# Substitutions in a nanobody against a Corynebacterium XRE family transcriptional regulator

Target sequence: MGKTSVENFDAGKFRQIREAAGLSVTDLAKQSGISRGAISQWENGISTPSVARLTAVLAVLDSHASEVLDVVPTDFDLRTLRILSGLTRSDVATFLKLSESGWGDIERGTTPLSVARIEPLSKLLGTDQTTIVRAAQRTIDNNR

Starting nanobody, numbered sequentially: EVQLVESGGGLVQAGGSLRLSCVASGISSLSSVAAWYRQPPGNERDWVATINGLGTNYADSVKGRFTVSRDNAKNTLYLQMNSLEPEDTATYYCWDVTNKIWGQGTLVTVSS

The predicted pose of the binder on its target:
Amino acid sequence: MGKTSVENFDAGKFRQIREAAGLSVTDLAKQSGISRGAISQWENGISTPSVARLTAVLAVLDSHASEVLDVVPTDFDLRTLRILSGLTRSDVATFLKLSESGWGDIERGTTPLSVARIEPLSKLLGTDQTTIVRAAQRTIDNNR
Amino acid sequence: EVQLVESGGGLVQAGGSLRLSCVASGISSLSSVAAWYRQPPGNERDWVATINGLGTNYADSVKGRFTVSRDNAKNTLYLQMNSLEPEDTATYYCWDVTNKIWGQGTLVTVSS
């Protein structure tokens, strides 16, 4: 967890959100536990945050990933969507009436996401069904 | 003890607007994943909207009319309801997905 970089991260929107929150880079670093250097590099377009780091800073900024992503990247798998949404594996498993291991198999790509679960998952994750279908396919593709 | 308390319900004429609030109190804050549900008289509880780290999503029946938002500093979830219709009449509940707790509900009645 946390090793996947966020493709399509919009550095300008991120800076705007931080400034609207009234936080300096130093303030955000202190509150999120992310280094000032990393945040500065993201805002200057030098690097992009990992999923874990983006989640941490967005929590401090009271903001959603959709506000700093121009488009949900087509290479996001189901695990990445869950992490960015702030949900645990247990949360998703309970909502979909699955065991944690059952959801874990879906997230690993060893068991496909059933058609019946696409709509409920889209509601839970706060994204559209097309994004869920793409992420599910990506999850299976990544398991090769 | 964590409690969710909804407020802002009432009687409104069709075409009107209401803003519902859901305040989390106790030893923990409202989690990053929360939802609004509603229960029309004599019916089951229906999903209305979800807010989480990715953004927001809405039931088809309320898209374009309802907006969910949150204020983490106030530990509060909001539902702005515009262009209300008699079919929106229901008790509205907030739900904290991660903590798995419901609020007690606030009644919205939309008259024609």

All structures and binding outcomes here are computational predictions, with no measured affinities behind them.

## T98L

Binder Thr98, in CDR3, hydrogen-bonded to target Asp91. With T98L, the predicted hold on the target loosened relative to the starting design, which remained the reference. The mutant had no reliable pose. Leucine cannot hydrogen-bond through its side chain, so it probably made a poor neighbor for the carboxylate.

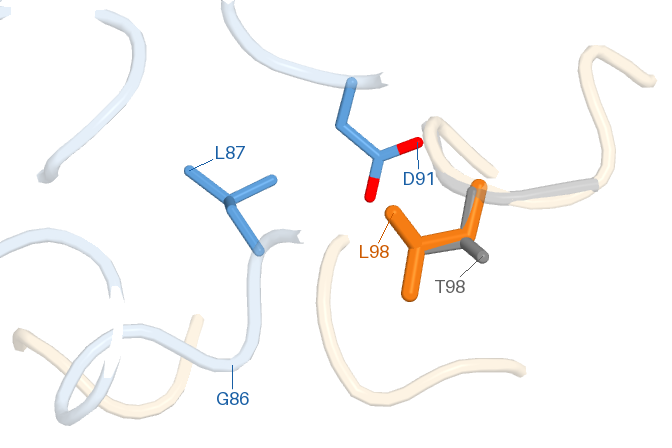
T98L overlaid on the reference pose near target Gly86, Leu87 and Asp91, with the old side chain gray, the new one orange and target residues blue. The close-ups each come from a single predicted structure, whose polar contacts are dashed; the description keeps to bonds found in a majority of the models.

## N52Y

In CDR2, binder Asn52 packed against target Ser85 and hydrogen-bonded to the backbone of Leu124 and Leu125, while its own backbone bonded to His64. The N52Y mutant behaved as a compromised binder in the prediction and could not be placed confidently. A bulky ring probably could not reproduce the close bonding of the small amide.

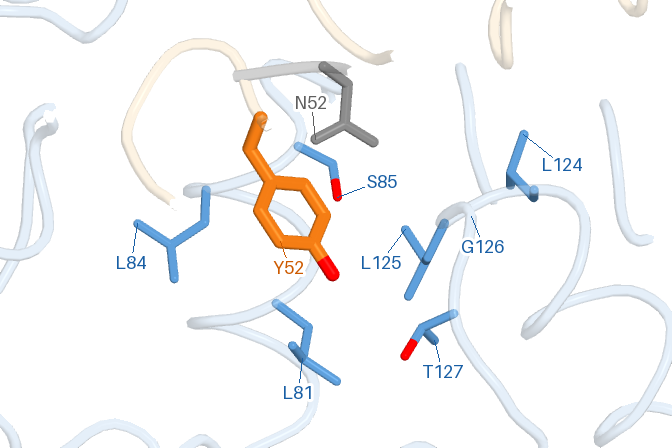
N52Y beside target Leu84, Ser85, Leu124 and Leu125.

## G55Q+N57S

Binder Gly55, also in CDR2, grazed target His64, Ser66 and Gly126. Nearby Asn57 rested on target Gly126 and hydrogen-bonded to the backbone of Ser122 and Thr127. Owing to G55Q+N57S, the modelled complex weakened, and its pose became uncertain. Glutamine may have crowded the loop, or serine may have been too short to reach the target backbone; the effects could not be separated.

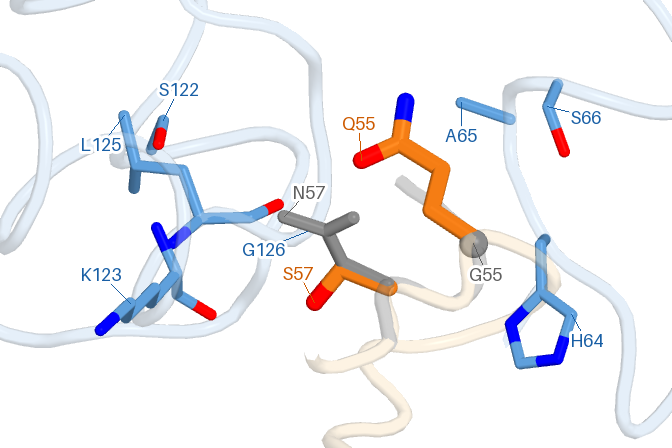
G55Q+N57S overlaid on the reference pose near target His64, Ser66, Ser122 and Gly126.

## G53N

Binder Gly53 joined CDR2 to target Ala65 and Ser85 through backbone-to-backbone hydrogen bonds. Incorporating G53N reduced predicted affinity, and no dependable pose emerged. Main chains that approach this closely probably leave little room for a side chain.

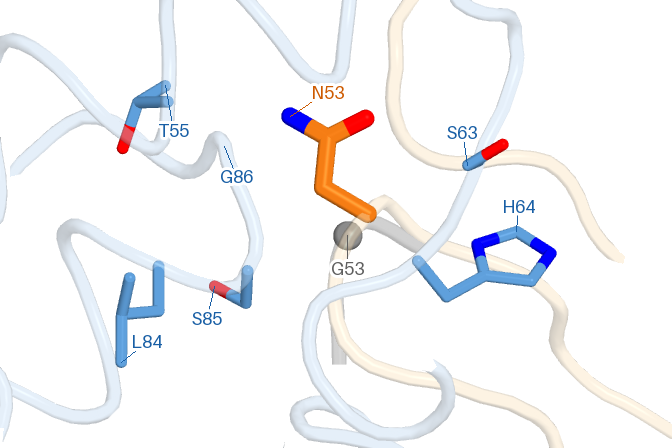
G53N overlaid on the reference pose near target His64, Leu84 and Ser85.

## S32L+V33Y

In CDR1, binder Ser32 brushed target Ser85 and Gly86, and Val33 packed against Gly86 and Leu87. The predicted call for S32L+V33Y was greatly enhanced binding, and this mutant became the reference.

Leu32 packed against target Thr55. Tyr33 covered Val51, Thr55 and Gly86 and hydrogen-bonded to Thr55. The pose also shifted: binder Asp46 formed a salt bridge with target Lys123, and binder Trp47 and Thr50 settled against Gly126. Binder Thr50, Asn52 and Gly53 lost their bonds to the backbone of target Lys123, Leu124 and Ser85, respectively. The larger side chains plausibly helped by reaching the helical surface around Thr55, although neither could be credited alone.

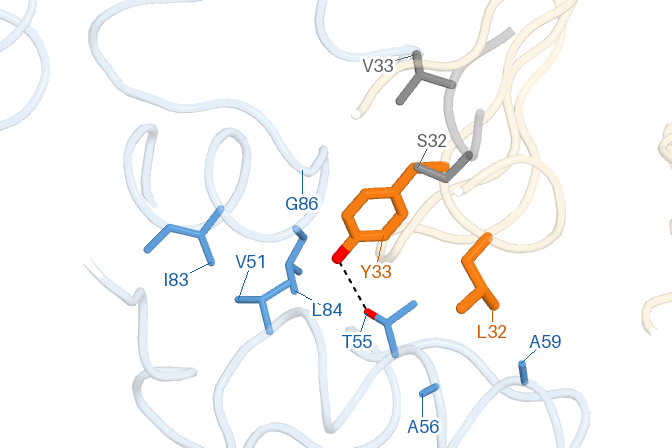
S32L+V33Y beside target Val51, Thr55 and Gly86.

## G55Y

In the new reference, binder Gly55 only skimmed target His64. With G55Y, the computed hold on the target loosened sharply, leaving no trustworthy pose. Sparse contact evidently did not imply spare room; the loop may need glycine's small size or unusual backbone freedom.

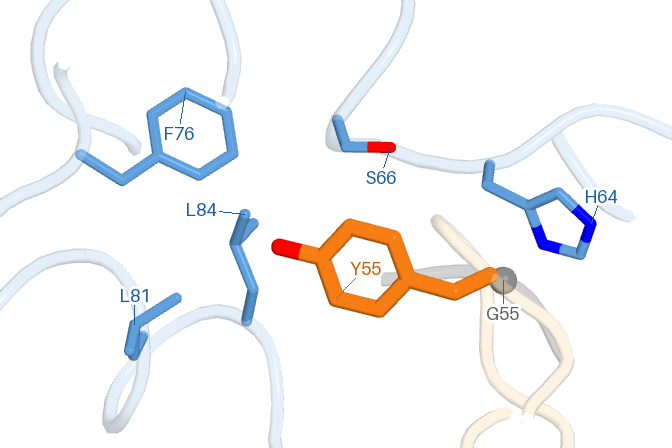
G55Y overlaid on the reference pose near target His64, Ser66 and Phe76.

## L54I

Binder Leu54, in CDR2, lay against the hydrophobic target residues Phe76, Leu81 and Leu84. The L54I mutant was predicted to be an improved binder and was carried forward. Ile54 kept Leu81 and Leu84, exchanged Phe76 for Thr127 and made a backbone hydrogen bond to Ser66. Branching nearer the main chain may have seated the loop better while preserving its nonpolar character.

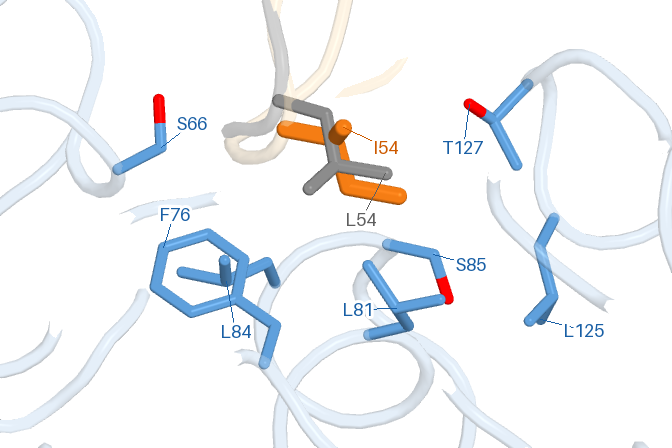
L54I among target Ser66, Phe76, Leu81, Leu84 and Thr127.

## S31V+G55Q

Binder Ser31, in CDR1, made only glancing contact with target Ala59, as Gly55 did with His64. Owing to S31V+G55Q, the predicted complex weakened greatly. Val31 found no lasting partner. Gln55 hydrogen-bonded to target Thr127, but the salt bridge from binder Asp46 to target Lys123 disappeared. Every mutant lacking Gly55 had fared worse, which cast suspicion on G55Q without clearing S31V.

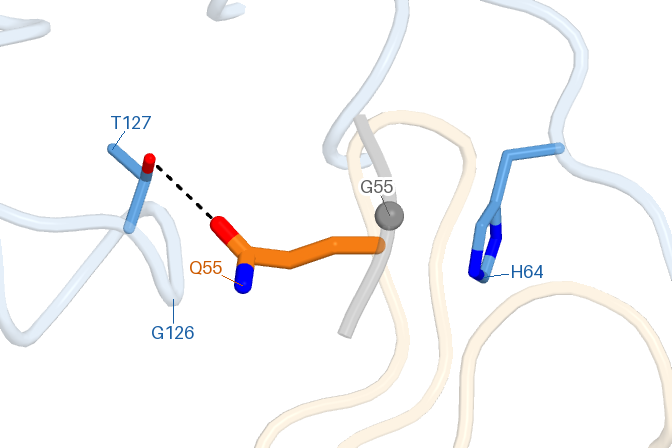
G55Q beside target His64, Gly126 and Thr127.

## N99A

Binder Asn99, in CDR3, had no persistent contact with the target. Incorporating N99A left predicted affinity about the same, and the reference was retained. Alanine also stayed out of contact, suggesting that this side chain contributed little to the interface.

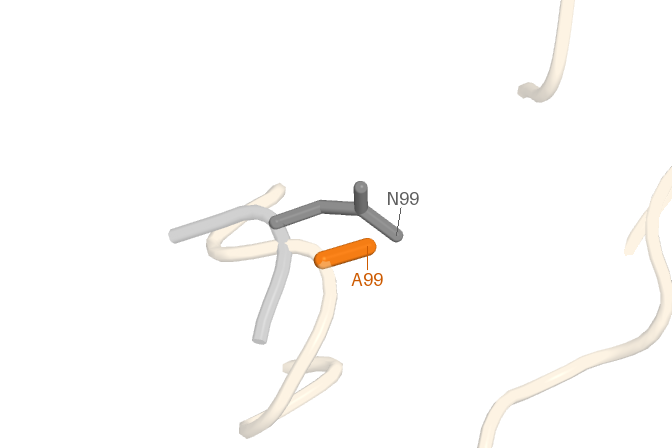
N99A, with no target residue close enough to be drawn.

## G53R

Binder Gly53 now made backbone-to-backbone hydrogen bonds with target Ala65, Ser66 and Leu84. For G53R, the prediction was much poorer binding, with no convincing pose. As with asparagine, the added side chain probably obstructed the close approach of the main chains.

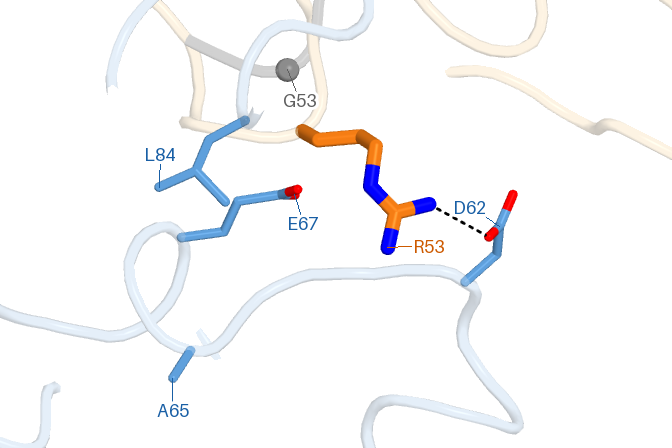
G53R near target Asp62, Ala65, Glu67 and Leu84.

## L32G

Binder Leu32 packed against target Ala52, Thr55 and Ala56. With L32G, the modelled grip loosened. Glycine kept no steady contact there, supporting the inference that leucine helped by covering this largely nonpolar patch.

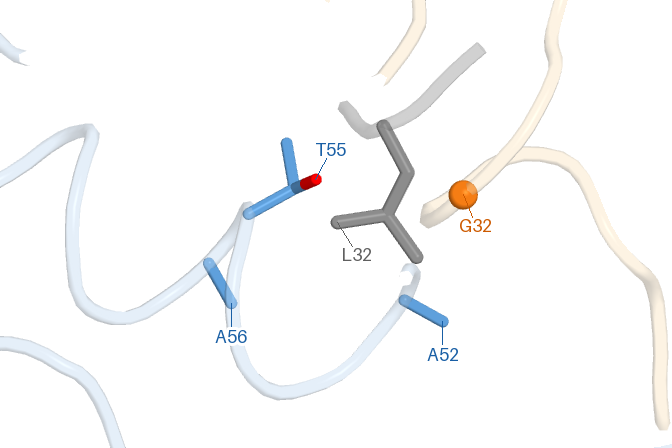
L32G beside target Ala52, Thr55 and Ala56.

## N57F

Binder Asn57 hydrogen-bonded to the backbone of target Gly126 and packed against Gly126 and Thr127. The N57F mutant behaved as a severely compromised binder in the prediction. Phenylalanine touched the same residues but could not supply the hydrogen bond, and binder Asp46 and Trp47 both lost contact with target Lys123. This target loop seemed to favor a compact amide that could bond to its backbone.

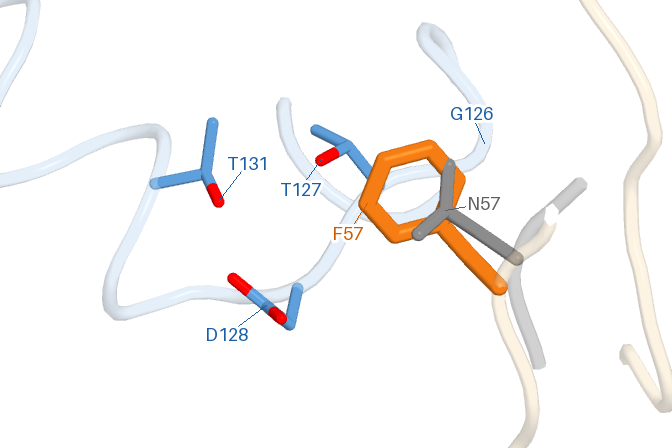
N57F beside target Gly126, Thr127, Asp128 and Thr131.

## N52G

Binder Asn52 still packed against target Ser85, bonding to the Leu125 backbone through its side chain and to His64 through its main chain. Owing to N52G, the computed complex weakened greatly and lacked a reliable pose. Since both enlarging and removing the side chain were unfavorable, asparagine's particular fit and hydrogen bonding probably mattered.

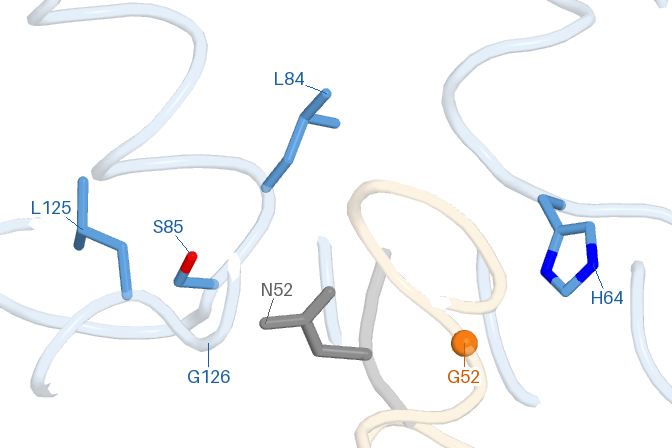
N52G near target His64, Ser85 and Leu125.

## Y33N

In this reference, binder Tyr33 rested against target Ser85 and Gly86. Incorporating Y33N reduced predicted affinity. Asn33 touched Ser85 and bonded to its backbone, but no longer covered Gly86.

Other contacts rearranged. Binder Leu32 traded target Ala56 for Gly86, Ile51 reached His64, Asn57 switched its bond from the Gly126 backbone to that of Thr127, and Val97 lost Leu87. The new hydrogen bond from Asn33 apparently did not compensate for the broad packing surface of the ring.

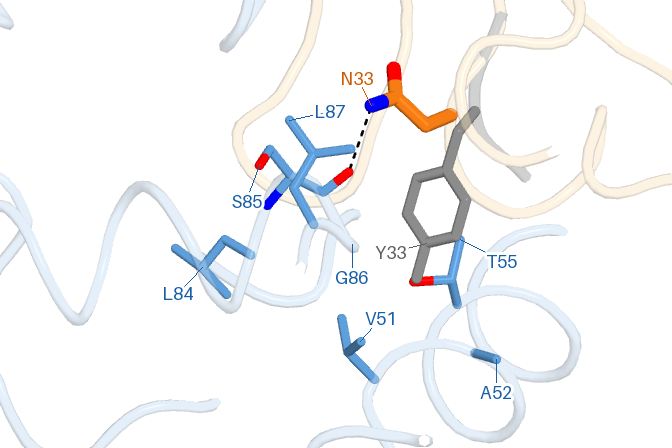
Y33N near target Thr55, Ser85, Gly86 and Leu87.

## K100N

Binder Lys100, in CDR3, formed a salt bridge with target Asp91. The predicted call for K100N was enhanced binding, and the mutant became the reference. Asn100 had no steady target contact. Elsewhere, binder framework residue Tyr37 gained a hydrogen bond to the backbone of target Lys123, while Leu32 lost Ala56. The salt bridge appeared dispensable, but the contacts did not clearly explain the gain.

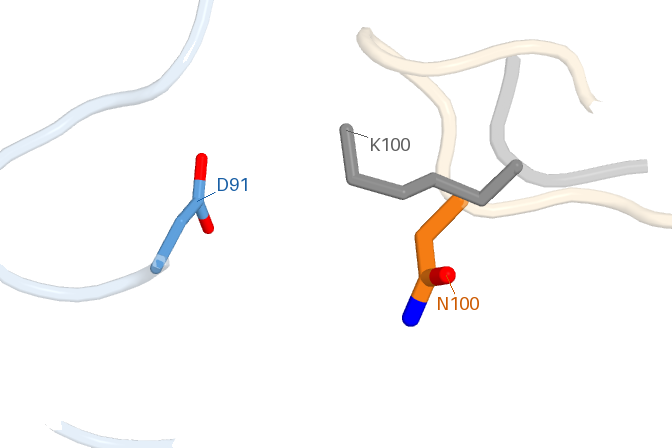
K100N near target Asp91.

## The final design

The best design carried S32L+V33Y+L54I+K100N. It was predicted to bind far better than the starting nanobody, with a confidently modelled interface.

Final sequence: EVQLVESGGGLVQAGGSLRLSCVASGISSLSLYAAWYRQPPGNERDWVATINGIGTNYADSVKGRFTVSRDNAKNTLYLQMNSLEPEDTATYYCWDVTNNIWGQGTLVTVSS

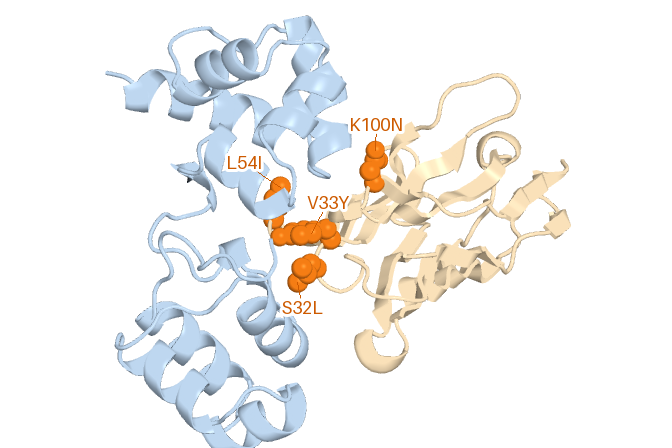
The final complex, with the target pale blue, the binder pale orange and side chains differing from the start shown as orange spheres.

## What the predictions favored

The predictions favored a closely fitted CDR2. Binder Asn52 and Asn57 supplied compact amides for the target backbone at Leu125 and Gly126, Gly53 allowed main-chain bonding to Ser66 and Leu84, and Gly55 appeared best left alone. Position 54 suited a branched hydrophobic side chain against target Leu81, Leu84 and Leu125, with isoleucine preferred to leucine.

In CDR1, larger side chains were favored: binder Leu32 against target Thr55, and aromatic Tyr33 over Ser85 and Gly86. Binder Tyr37, Asp46 and Trp47 engaged target Lys123, while Trp95 and Val97 covered Leu124 and Leu87, although none of these was tested by substitution. Position 99 tolerated alanine, and position 100 did not need a positive charge.

The predictions argued against adding side chains at binder positions 53 or 55, replacing the amides at 52 or 57, or shrinking 32 or 33. Leucine at 98 was also disfavored, though it was tried only in the starting design.